# A minibinder against a Bacteroidales HEPN domain protein

The surface in question lies near the N terminus of a HEPN domain-containing protein from Bacteroidales. It is mostly helical, with a small hydrophobic patch amid acidic and basic side chains, and a 64-residue minibinder covers it. All structures and binding effects here are model predictions, and experiments could tell a different story.

Target: MSLSNEERKAIVEFRIEKALRAYEQAKGVLPLGYWETIANRLYYAAYNAVSALLIANGDNAQTHAGVTHLFGMRFVNTGICSKDDGRLYHKLFTMRQTGDYDDTYGLSDIDVLPLVEPAGEFIKKIVDMAKEKLLDLPDSHDE

Starting binder: MTDSEAYDELVRLLAESDDPAAQEILRFVQRKPVSLAVLAYLIRNDLGEDPQPEIRRILDAYRR

The target's patch consists of A10, I11 and F14, with E7, E13 and E17 along one side and R15, K18 and R21 along another. The binder meets it mainly with helices 2 and 3 and the loop between them. Every substitution is in the binder, and each mutant is built on the running best and compared with it.

## 1. E24R, I25L, V34T

In helix 2, E24 forms salt bridges with target K18 and R21, and I25 rests on target F14. Loop residue V34 grazes target A10. By the model, this mutant is much less likely to bind, and it has no reliable placement. Arginine facing basic residues is a plausible cause, though the other substitutions may contribute.

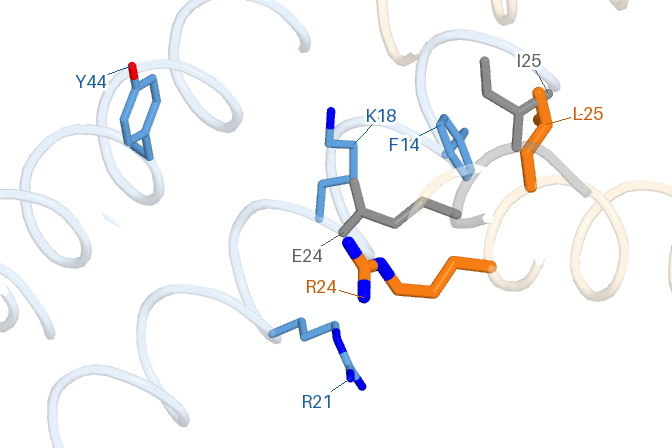
E24R and I25L near target F14, K18 and R21, with old side chains gray, new ones orange and target residues blue. The close-ups each come from a single predicted structure, whose polar contacts are dashed; the description keeps to bonds found in a majority of the models.

## 2. E24F, P33G, N45T

E24 again gives up its salt bridges. P33, in the loop, has no lasting target contact, and N45, in helix 3, brushes target R15 and Q62. Predicted binding is stronger, and this becomes the running best.

F24 lies against target F14, E17, K18 and R21. T45 hydrogen-bonds to target R15 and touches Q62, while G33 stays clear. The ring probably extends the hydrophobic contact over the carbon stems of the charged residues, but its share of the gain is not isolated.

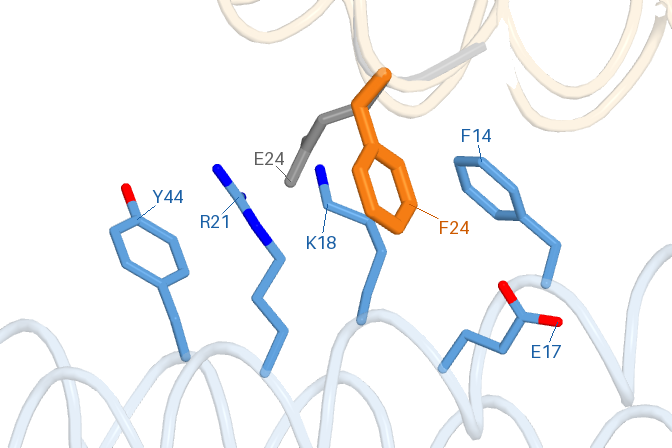
E24F beside target F14, E17, K18 and R21.

## 3. Y41H

Y41, in helix 3, leans on target I11. With histidine there, predicted binding is improved, and the substitution is kept. H41 touches the same residue, so the contacts leave the gain unexplained. A compact, polar ring may simply suit this edge of the patch.

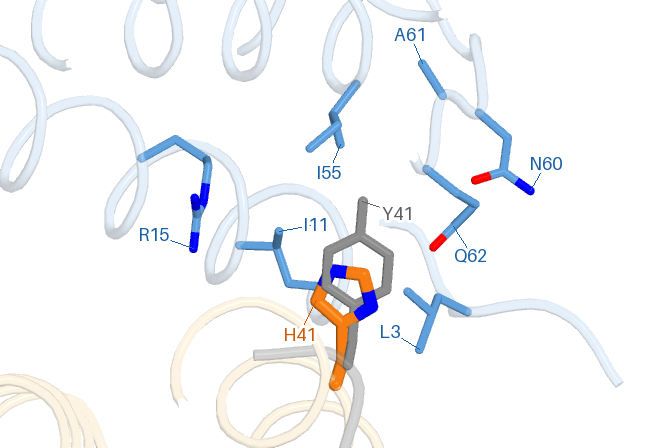
Y41H with target L3, I11, R15 and Q62.

## 4. F24L, I25A, F28E

All three helix 2 residues touch target F14. F24 also covers target E17, K18 and R21, and F28 covers E13 and E17. Predicted affinity is far lower, with no dependable model of the complex. The mutant probably strips too much hydrophobic cover from F14, while also putting a carboxylate beside the target's glutamates.

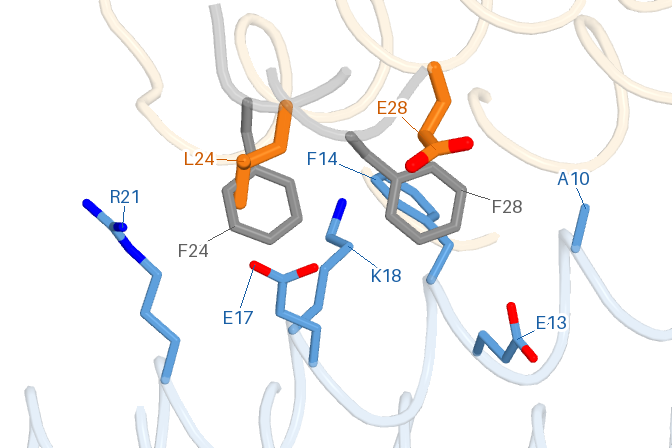
F24L and F28E near target E13, F14, E17 and K18.

## 5. I25F

Here the only change is to I25, which sits against target F14. Predicted binding is much weaker, and the binder no longer docks convincingly. Greater hydrophobic bulk is evidently not enough. Since the leucine and alanine mutants also lose, albeit with other changes, the site may need isoleucine's particular shape.

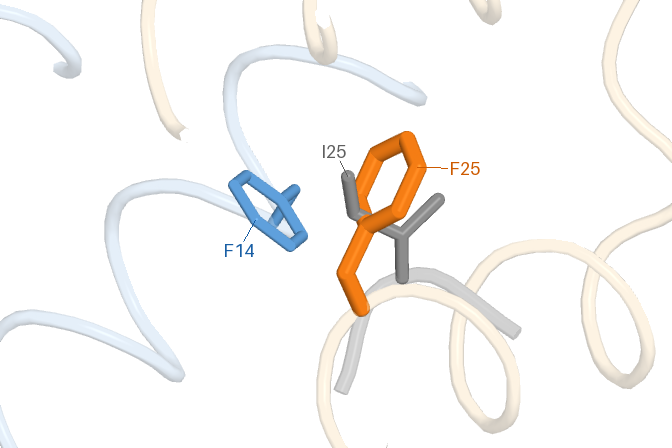
I25F next to target F14.

## 6. V38A, L42F, R64Q

In helix 3, V38 nestles against target E7, A10 and I11, and L42 against target F14. The terminal R64 has no persistent partner in the running best. Predicted binding is sharply reduced, leaving no trustworthy arrangement to inspect. Shrinking one central side chain while enlarging another could spoil the fit, though neither is tested alone.

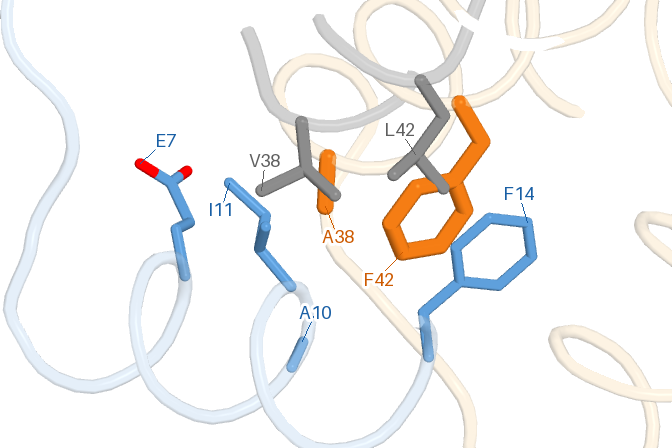
L42F and V38A with target E7, A10, I11 and F14.

## 7. D46E

D46, in helix 3, touches target F14 and forms salt bridges with R15 and K18. Lengthening it by a methylene gives lower predicted affinity. E46 keeps those interactions and adds packing against target K18, so no lost contact accounts for this. The shorter aspartate may hold its charge in place with less strain or loss of freedom.

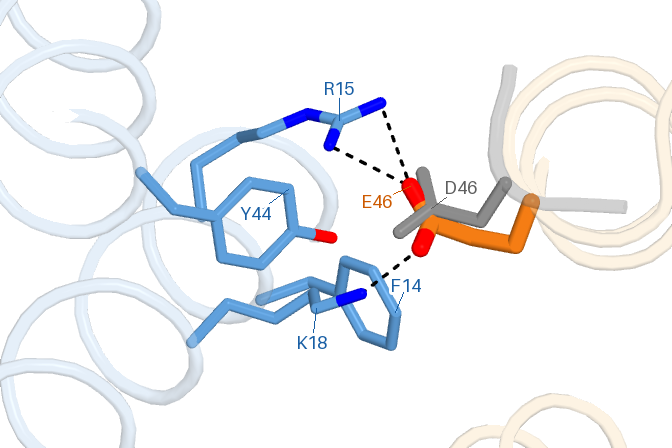
D46E beside target F14, R15 and K18.

## 8. F24Y, F28L, R31K

F24 and F28 both lie on target F14 and E17, and R31, further along helix 2, pairs with that same glutamate. The model rates this mutant far less likely to bind and cannot place it with confidence. Each substitution is chemically conservative, which suggests that this face depends on exact shape, although the responsible change is unclear.

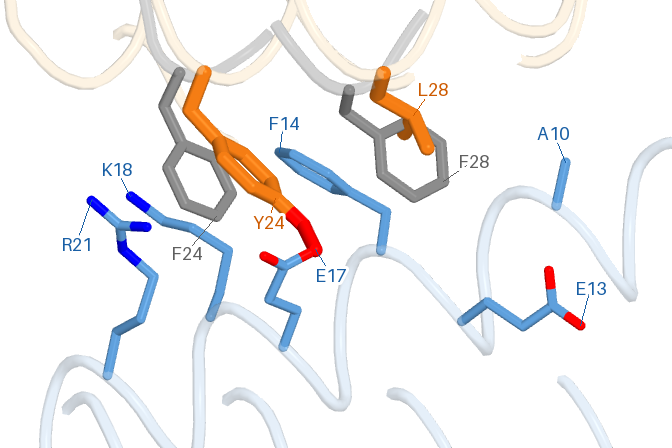
F24Y and F28L near target E13, F14, E17 and R21.

## 9. F24Q, H41L, D46W

F24 spans the target from F14 to R21, H41 touches target I11, and D46 pairs with target R15 and K18. Predicted binding is much weaker.

Q24 retains target F14 and hydrogen-bonds to K18, L41 meets target E7 and I11, and W46 spreads over target I11, F14, R15 and K18. However, the salt bridges at 46 are gone, and binder S35 loses its hydrogen bond and packing with target E7. The new contacts apparently cannot repay those losses and the removal of the F24 ring.

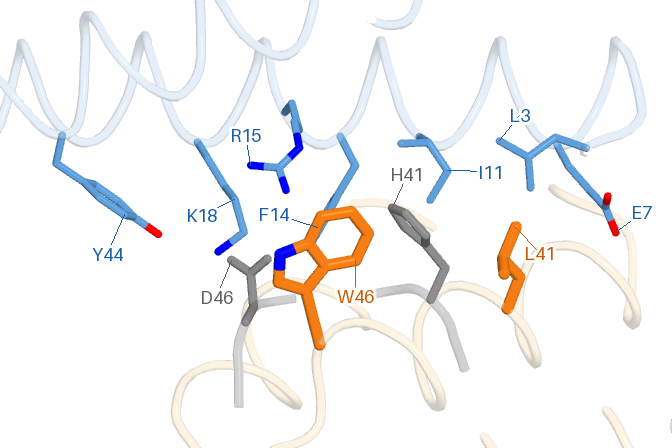
D46W and H41L with target E7, I11, F14, R15 and K18.

## 10. A6K, A21D

Neither A6, in helix 1, nor A21, in helix 2, has a consistent contact with the target. This mutant is more likely to bind, by the model, and takes over as the running best. D21 forms a salt bridge with target K18, while K6 makes no regular contact. The aspartate is the likelier contributor, restoring an acidic partner that K18 lost with E24F, but the two are not separated.

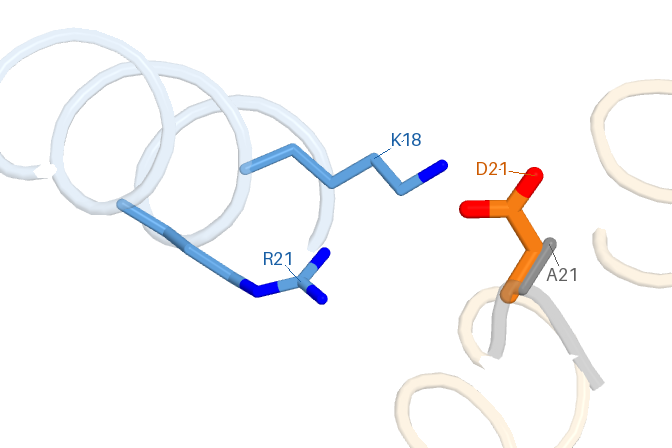
A21D facing target K18 and R21.

## 11. A37V, H41A, D46L

Along helix 3, A37 skims target E7, H41 rests on target I11, and D46 engages target F14, R15 and K18. Predicted affinity is much lower.

V37 only brushes target L3, A41 still meets I11, and L46 disengages. Elsewhere, binder D21 gains a salt bridge to target R21, L42 reaches target I11, and T45 packs against target R15. As with D46W, losing the carboxylate at 46 seems the likeliest cost.

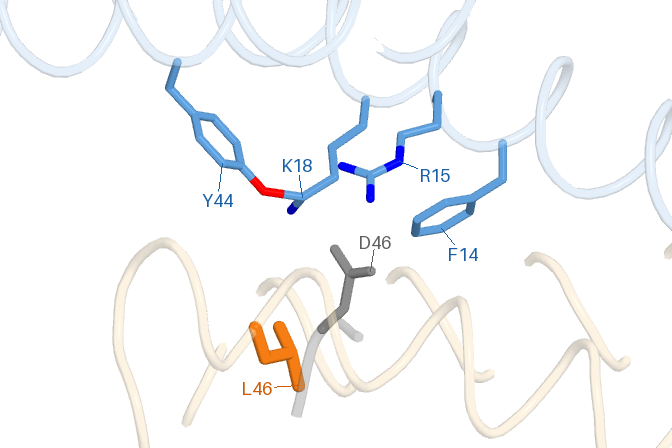
D46L near target F14, R15 and K18.

## 12. R31K, A37N, L42I

R31 pairs with target E17, A37 lightly touches target E7, and L42 sits on target F14. Predicted binding is reduced. K31 and I42 keep their partners, and N37 even packs against and hydrogen-bonds to target E7. The contacts offer no clear explanation, though altered branching at 42 or lysine's different geometry at 31 could matter.

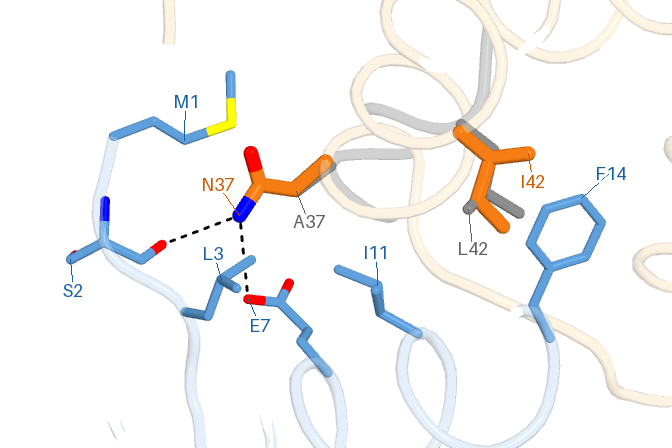
A37N and L42I with target L3, E7, I11 and F14.

## 13. R27E, P51A, Q52S

R27, in helix 2, sits close to the like-charged R21 of the target. P51 and Q52 are binder loop residues with no sustained target contact. Predicted binding is stronger, and all three substitutions are carried forward.

E27 now lies near target E17, trading one like-charge neighbor for another, while A51 and S52 remain off the interface. A more negative binder may suit the target's basic flank, or the loop changes may help indirectly. The contacts do not settle it.

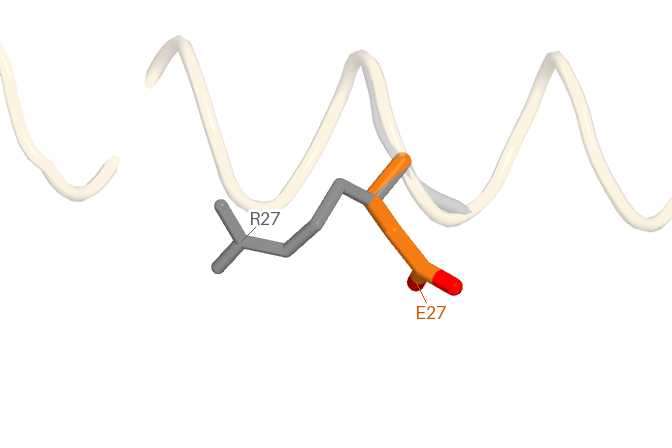
R27E, with no target residue close enough to be drawn.

## 14. T45W

In the current running best, T45 makes only glancing contact with target R15. With tryptophan, predicted binding is essentially unchanged, so threonine stays. W45 packs against target R15, S51 and I55 and hydrogen-bonds to target Y47. Extra contact at this rim may be offset by the cost of accommodating a large ring.

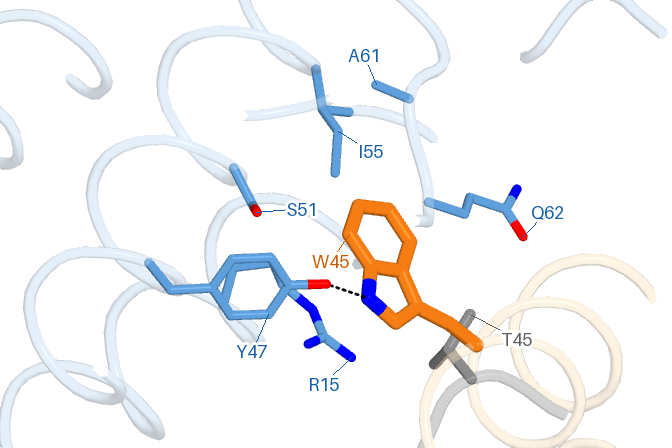
T45W with target R15, Y47, S51 and I55.

## 15. D3N, S4A, L26A

D3 and S4, in helix 1, and L26, in helix 2, have no regular target contacts. Predicted affinity is lower for this mutant. The new residues also stay off the target, but binder L42 gains target I11 while V38 loses target A10. That suggests an indirect shift, perhaps because trimming L26 loosens the binder's own packing.

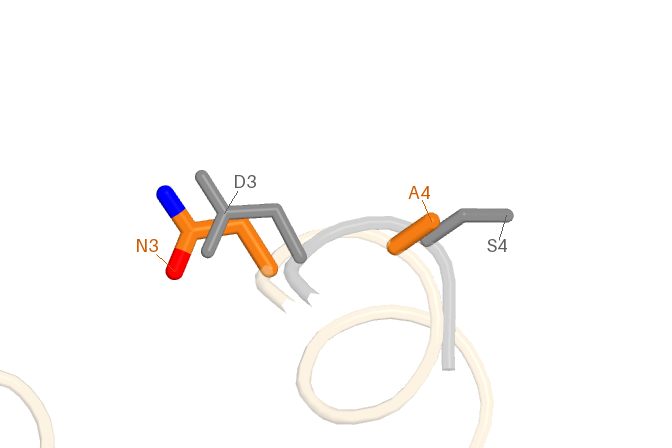
D3N and S4A, with no target residue near enough to show.

## 16. F24K, H41F, L42K

F24 and L42 both contact target F14, with F24 extending to K18 and R21, and H41 lies on target I11. Predicted binding is greatly reduced, and no credible docking emerges. The lysines probably bring charge onto the hydrophobic patch and near the basic flank, so the effect of H41F cannot be read.

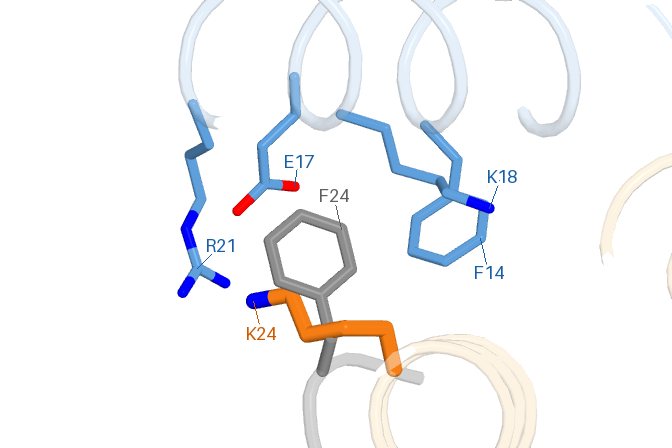
F24K near target F14, E17, K18 and R21.

## 17. F28N, S35N, V38Y

F28 covers target E13, F14 and E17, loop residue S35 hydrogen-bonds to target E7, and V38 fits against target E7, A10 and I11. By the model, the mutant is much less likely to bind, and its placement is uncertain. Asparagine removes the ring at 28, and tyrosine may crowd a site sized for valine.

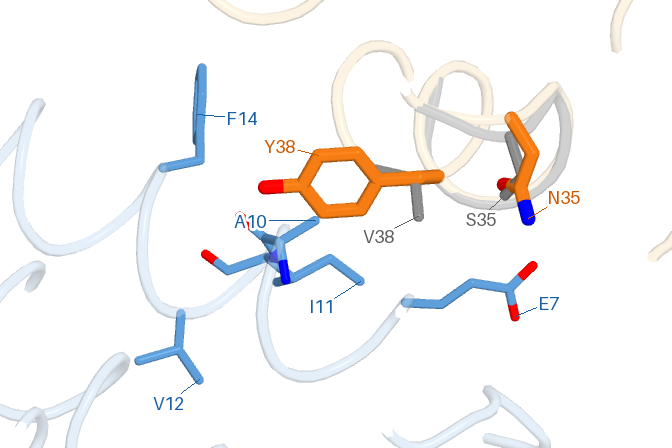
V38Y and S35N, laid onto the earlier design's pose, with target E7, A10, I11 and F14.

## The overall best and what this target wants

The overall best is mutant 13, which carries A6K, A21D, E24F, R27E, P33G, Y41H, N45T, P51A and Q52S. Its predicted binding is much stronger than the starting binder's, and its interface is modelled with confidence.

Final binder: MTDSEKYDELVRLLAESDDPDAQFILEFVQRKGVSLAVLAHLIRTDLGEDASPEIRRILDAYRR

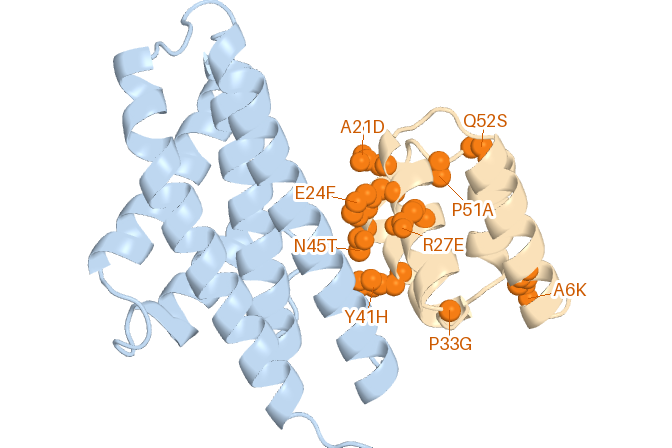
The final complex, with the target pale blue, the binder pale orange and side chains that differ from the start as orange spheres.

The predictions favor a close-fitting hydrophobic cluster around target F14, made of binder F24, I25, F28 and L42. Beside it, they favor a small branched V38 against target A10 and I11, and histidine over tyrosine at 41. Only the preferences at 25 and 41 in this group rest on single substitutions.

Around that center, they favor complementary charge. Binder D46 meets target R15 and K18, where aspartate outperforms glutamate, and D21 also pairs with K18. On the acidic side, binder R31 and K32 meet target E17 and E13, respectively. Target E7 takes a hydrogen bond from binder S35 and, in the final model, a salt bridge from R64, which also hydrogen-bonds to the backbone of target S2.

The predictions argue against resizing the side chains around target F14, placing positive charge at binder positions 24 or 42, or trading D46 for a hydrophobic residue. Added contact at the rim, as at binder position 45, need not improve predicted binding, and even residues away from the interface deserve care.